# Shaping a nanobody interface against a DUF3237 family protein

Target, a DUF3237 family protein from Betaproteobacteria: MPILGGEVHGNDWTARVLRGGADFQMIVNQSLAELDARYVLETDAGDMIFVQNRAVRTAPPEVMARLIRGEKVDPQLVYFRCTPQFETASKTLSWISEKLFIGTGARHPDKVVMRFFEVM

Starting nanobody: DVQLVESGGGLVQAGGSLRLSCAASGFTFSTYSTYWGRQAPGKGREWVSGIRYDGRSTAYASSVKGRFTISRDNAKNTLYLQMNNLKPEDTALYYCVKKSDNGIWIYNPDDDDYYWGQGTQVTVSS

Here is the predicted structure of the unmutated complex.
Amino acid sequence: MPILGGEVHGNDWTARVLRGGADFQMIVNQSLAELDARYVLETDAGDMIFVQNRAVRTAPPEVMARLIRGEKVDPQLVYFRCTPQFETASKTLSWISEKLFIGTGARHPDKVVMRFFEVM
Amino acid sequence: DVQLVESGGGLVQAGGSLRLSCAASGFTFSTYSTYWGRQAPGKGREWVSGIRYDGRSTAYASSVKGRFTISRDNAKNTLYLQMNNLKPEDTALYYCVKKSDNGIWIYNPDDDDYYWGQGTQVTVSS
Repeated sequence: MPILGGEVHGNDWTARVLRGGADFQMIVNQSLAELDARYVLETDAGDMIFVQNRAVRTAPPEVMARLIRGEKVDPQLVYFRCTPQFETASKTLSWISEKLFIGTGARHPDKVVMRFFEVM
Repeated sequence: DVQLVESGGGLVQAGGSLRLSCAASGFTFSTYSTYWGRQAPGKGREWVSGIRYDGRSTAYASSVKGRFTISRDNAKNTLYLQMNNLKPEDTALYYCVKKSDNGIWIYNPDDDDYYWGQGTQVTVSS
């Protein structure tokens, strides 16, 4: 699944998702999908951040079928969690590769919304 | 009731300085990162500068780097933007922003996830 772009809203920085990344999805069974996404962020300051984000998405089979058909589904019916990893040569953002993150996702018909949280 | 109230804008000649303030209330300011945005006439919103909740990290748009300095005072629940060497292209409505959580957001669809101040006008004359 190619990644075509996106906006990134960090707390103290903003970025865009560069075209050319991919989200590798494996439908393991009727209730489980595994995701491995790889892409690059370019900050407004010009720094590059490489992202590898592994996730699981689980739901009852009938809910998963609705998602696959592109129907709008209440995110509360879906378990969608991830563990992103970051690499960067940025001096001001080097801290991001030194922390563990967990995240949540929500799949919409036209996009995937992700939120990544630093494990404190 | 989250409230963000900006002040410190005004009319200033090119090369001048202004200091903007944003008074925050209705949430625990010291646990939320915040940032400054601006909107010039006839243009979209532009992110200007952000600062981590603990002040550990700051970032600036390339157009303002070296001229603007963001800071915060958690004891006073206040966010600041020191603007030096102002240029006419800095003319805009400046507003402070709080996200509903401290996450890094990918593909952000809704205004409901942001809290915005009313803004303070900065006008830089030639």

Residues are numbered sequentially along each chain, without an antibody numbering scheme. All structures and binding outcomes here came from computer modelling rather than measurement.

The site comprised the target's Glu7–His9 strand, the adjoining Gly10–Trp13 loop and the Lys111–Phe117 strand. The nanobody's CDR3 made backbone hydrogen bonds to both strands, while its framework residue Trp47 lay against target Trp13, Thr14 and Asp44. Each variant was built on the running best and compared with it.

## CDR3 and the target strands

W105Y+I106F was predicted to diminish binding. Binder Trp105 had paired with the backbone of target His9 and rested on Arg115, while binder Ile106 had paired with Met114 and touched Val8 and Phe116. The variant could not be placed reliably, and neither mutation could be blamed alone.

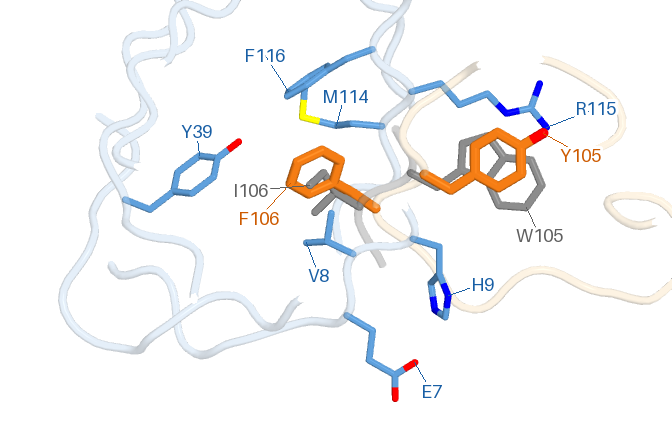
W105Y+I106F, with old side chains gray, new ones orange and target residues, including Val8, His9, Arg115 and Phe116, blue. These views use one predicted model apiece and draw its polar contacts as dashes; the text follows the consensus of the predictions, so the two can differ.

With N102H, predicted binding was weaker. The backbone of binder Asn102 had hydrogen-bonded to target Asn11. Histidine's larger ring may have fitted poorly beside that loop, although the modelled complex was too uncertain to tell.

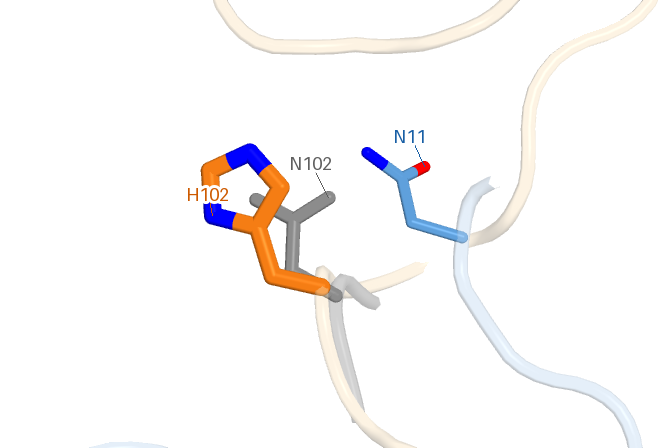
N102H beside target Asn11.

S57T+Y107R was expected to hurt. Binder Ser57, in CDR2, had hydrogen-bonded to target Asp12, and binder Tyr107 had paired with the backbone of Glu7. No dependable pose emerged, leaving the effects of the added methyl group and the new positive charge unresolved.

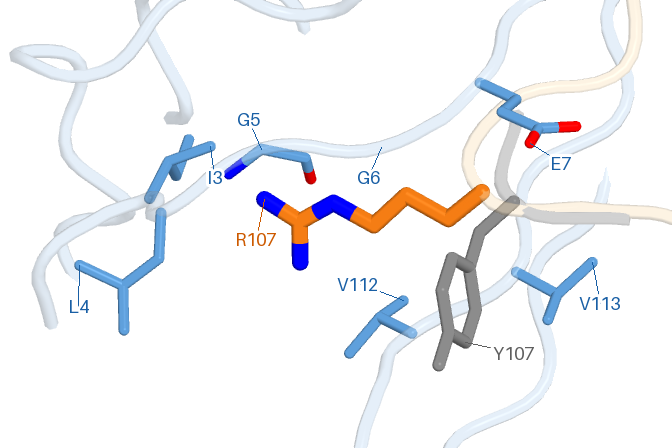
Y107R with target Glu7, Val112 and Val113.

## Around target Asn11 and Arg115

S33G+D113Q was predicted to boost binding and became the running best. Binder Ser33, in CDR1, had touched target Asn11, and binder Asp113, in CDR3, had formed a salt bridge with Arg115. Glycine and glutamine only grazed those partners, and binder Lys99 lost its hydrogen bond to Asn11. These losses did not explain the gain, which could be credited only to the pair.

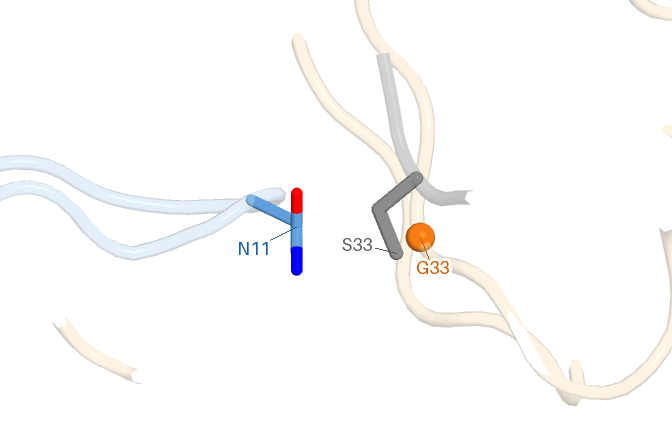
S33G beside target Asn11.

Predicted binding was far weaker with K99Q. Binder Lys99, in CDR3, had hydrogen-bonded to the backbone of target His9, and the glutamine variant had no trustworthy placement. Lysine's reach and positive charge, which suit backbone carbonyl oxygens, may both have mattered.

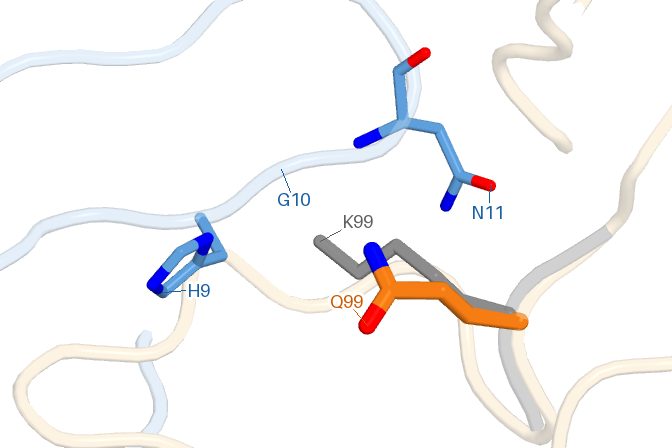
K99Q with target His9, Gly10 and Asn11.

## The middle of CDR3 and its neighbors

The I106W variant was predicted to bind worse. Tryptophan kept binder Ile106's contacts with target Val8, Met114 and Phe116, including the backbone bond. It also reached Val17 and hydrogen-bonded to Tyr39. The extra contacts brought no benefit, perhaps because this largely hydrophobic patch suited a compact side chain better than a bulky ring.

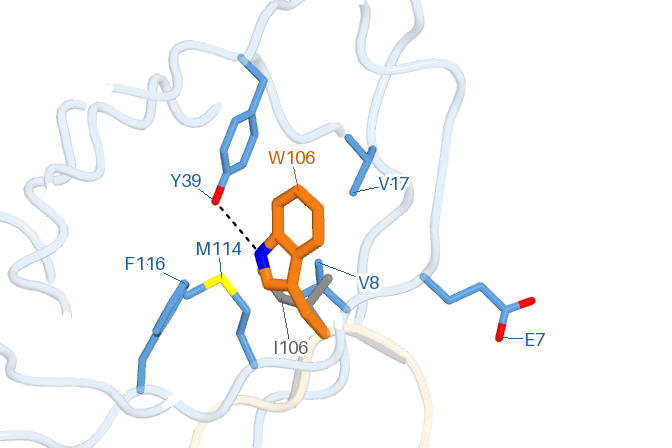
I106W among target Val8, Val17, Tyr39, Met114 and Phe116.

Y107G was expected to help greatly and was carried forward. In the running best, binder Tyr107 had leaned on target Lys111 and Val113 and hydrogen-bonded to Lys111. Glycine kept only the backbone pairing with Glu7. Elsewhere, binder Tyr35 gained contact with target Asp12 and Thr14, and binder Trp47 bonded to the Asp12 backbone, while binder Arg52 lost contact with Trp95 and its salt bridge to Glu118. Removing the ring may have let the whole nanobody settle differently.

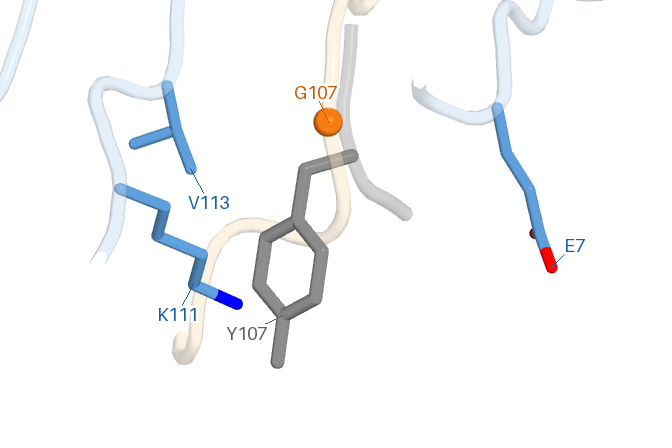
Y107G with target Glu7, Lys111 and Val113.

G33D+G103P was predicted to diminish binding sharply. Binder Gly33 had lain near target Asn11 and Asp12, and binder Gly103 had skimmed His9–Asn11, Phe116 and Phe117. The variant's pose was unreliable. Aspartate could have repelled Asp12, or proline could have distorted CDR3, but the two effects were not separated.

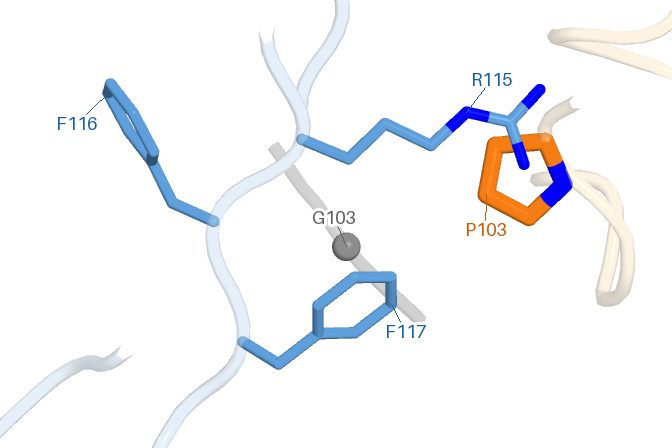
G103P, laid onto the earlier design's pose, with target Arg115, Phe116 and Phe117.

For P109L, predicted binding was weaker. Binder Pro109 had only brushed target Val113 and Arg115. Leucine made firmer contact with Val113, but binder Trp105 lost side-chain contact with His9, as did Ile106 with Met114. Proline's rigidity may have helped hold those residues in place.

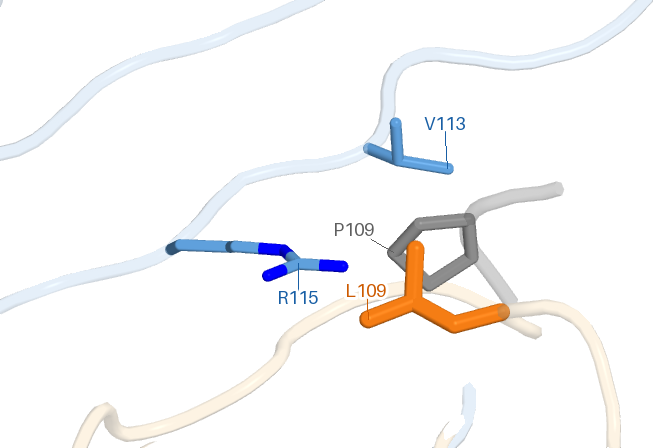
P109L near target Val113 and Arg115.

The N102T+G103K variant was predicted to bind far worse. Binder Asn102 had engaged target Asn11 through both backbone and side chain, with Gly103 close to the same loop and to Phe116 and Phe117. A branched threonine or a long lysine might have crowded this stretch, but the model offered no reliable arrangement to confirm either.

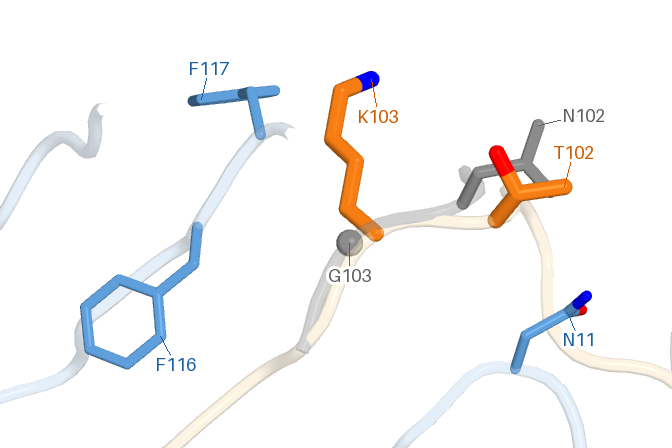
G103K and N102T with target Asn11, Phe116 and Phe117.

W105T was predicted to boost binding and became the running best. Threonine gave up binder Trp105's side-chain contact with target His9, but kept the backbone pairing, stayed against Arg115 and added a hydrogen bond to it. The backbones of binder Asp101 and Gly103 gained bonds to target Asn11. Binder Lys99 traded its bonds to the His9 and Gly10 backbone for contact with Asn11, and Asn102 loosened from Asn11. A small, neutral hydroxyl side chain apparently suited the space beside Arg115.

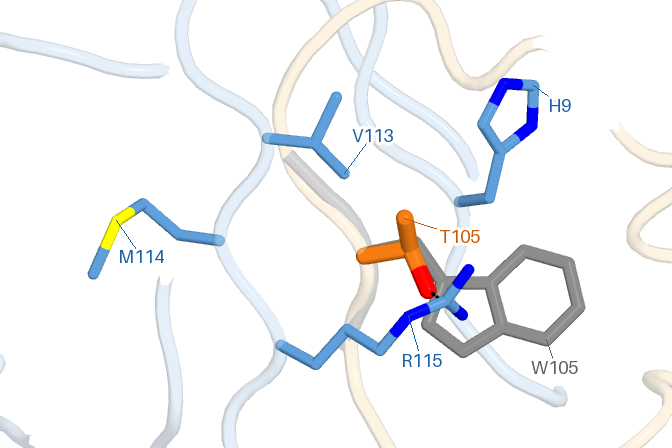
W105T with target His9, Val113, Met114 and Arg115.

## CDR2 near target Asp12 and Trp13

R52D was expected to hurt badly. Binder Arg52 was again resting on target Trp95, close to the like charge of the target's own Lys99. Aspartate might have relieved that repulsion, yet the variant could not be positioned with confidence. The long arginine's contact with the aromatic ring may have mattered more, and an acid may have been unwelcome near target Asp12.

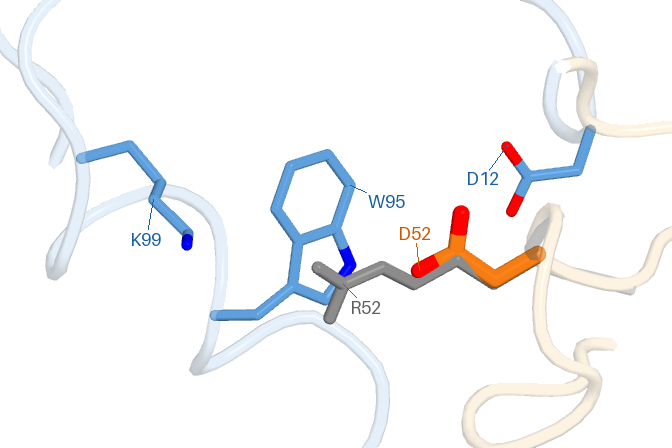
R52D, laid onto the earlier design's pose, with target Asp12, Trp95 and Lys99.

G50N gave much weaker predicted binding. Like binder Gly50, asparagine hardly met target Asp12. Binder Thr31 gained a backbone bond to Asn11, but Tyr35 lost contact with Thr14, and Trp47 lost both its contact with Trp13 and its bond to the Asp12 backbone. The added side chain probably displaced these aromatic neighbors from the target.

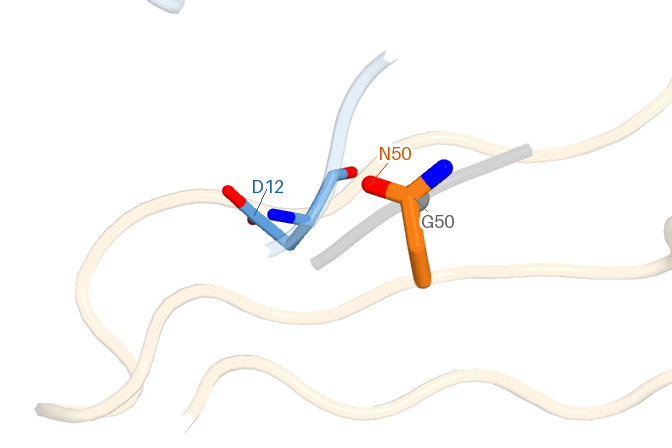
G50N beside target Asp12.

A59L was predicted to diminish binding greatly. Binder Ala59 had been just within reach of target Ala45, whereas leucine pressed against Trp13. Binder Tyr35 gained contacts along Gly10–Asp12, but Trp47 lost its hold on Asp12, Trp13 and Asp44. Leucine appeared to compete with Trp47 for the same surface.

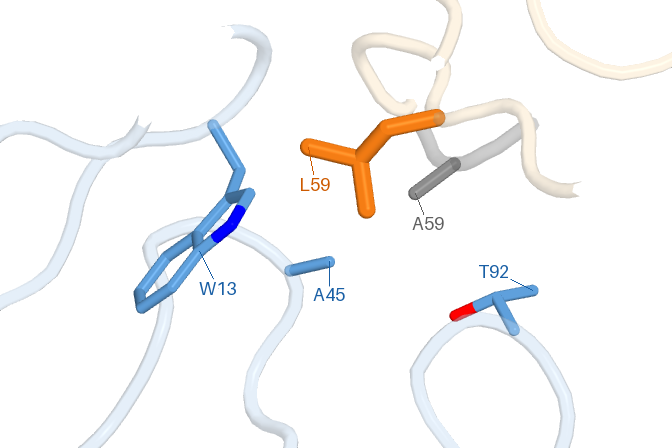
A59L with target Trp13, Ala45 and Thr92.

## CDR3 beside target Arg115

With T105D, predicted binding was far weaker. Aspartate kept binder Thr105's backbone pairing with target His9 and replaced its hydrogen bond and snug contact with Arg115 by a salt bridge. However, binder Asp101 lost contact with Phe117, Gly103 lost its bond to Asn11, and Asp110 lost its salt bridge to Lys111. Binder Asp101 and Asp111 already paired with Arg115 in the running best, so another acid may have crowded negative charge there.

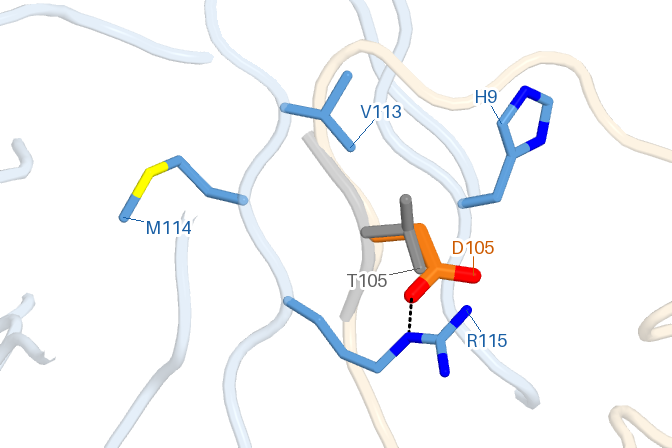
T105D with target His9, Val113, Met114 and Arg115.

## The complete interface

The best design overall carried S33G+W105T+Y107G+D113Q. It was predicted to bind far better than the starting nanobody, and its interface was modelled with confidence.

Final nanobody: DVQLVESGGGLVQAGGSLRLSCAASGFTFSTYGTYWGRQAPGKGREWVSGIRYDGRSTAYASSVKGRFTISRDNAKNTLYLQMNNLKPEDTALYYCVKKSDNGITIGNPDDDQYYWGQGTQVTVSS

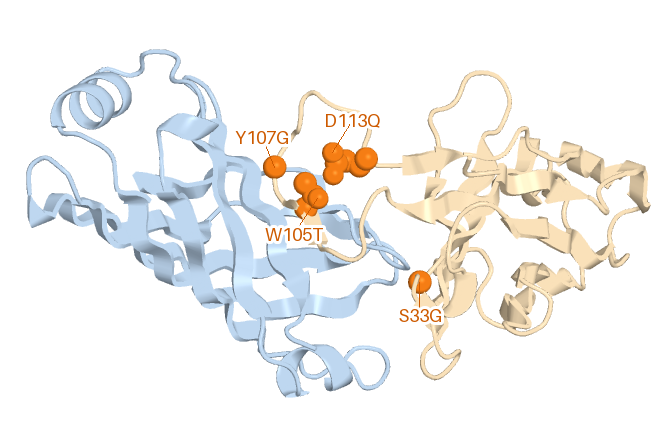
The final complex, with the target pale blue, the binder pale orange and side chains that differ from the start shown as orange spheres.

The predictions favored a CDR3 whose residues 104–107 paired through their backbones with target Phe116, His9, Met114 and Glu7, respectively. Along this stretch they favored isoleucine at 106 against target Val8, Tyr39 and Phe116, a small neutral hydroxyl at 105 beside Arg115, and glycine at 107. Binder Ile104, never varied, covered target Trp13 and Phe116. Binder Asp101 and Asp111 met the charge of Arg115, and Asp110 met that of Lys111. Lys99, Asn102, Gly103 and Pro109 were best left in the binder, although Gly103 was changed only alongside other mutations. Gly33 and Gln113 were favored as a pair.

Outside CDR3, the predictions favored keeping binder Tyr35 and Trp47 against target Asp12–Thr14, with small residues at 50 and 59 to leave them room, and arginine at 52 against target Trp95. They disfavored tryptophan at 106, aspartate at 52 or 105, and added bulk that gained a local contact at the expense of its neighbors.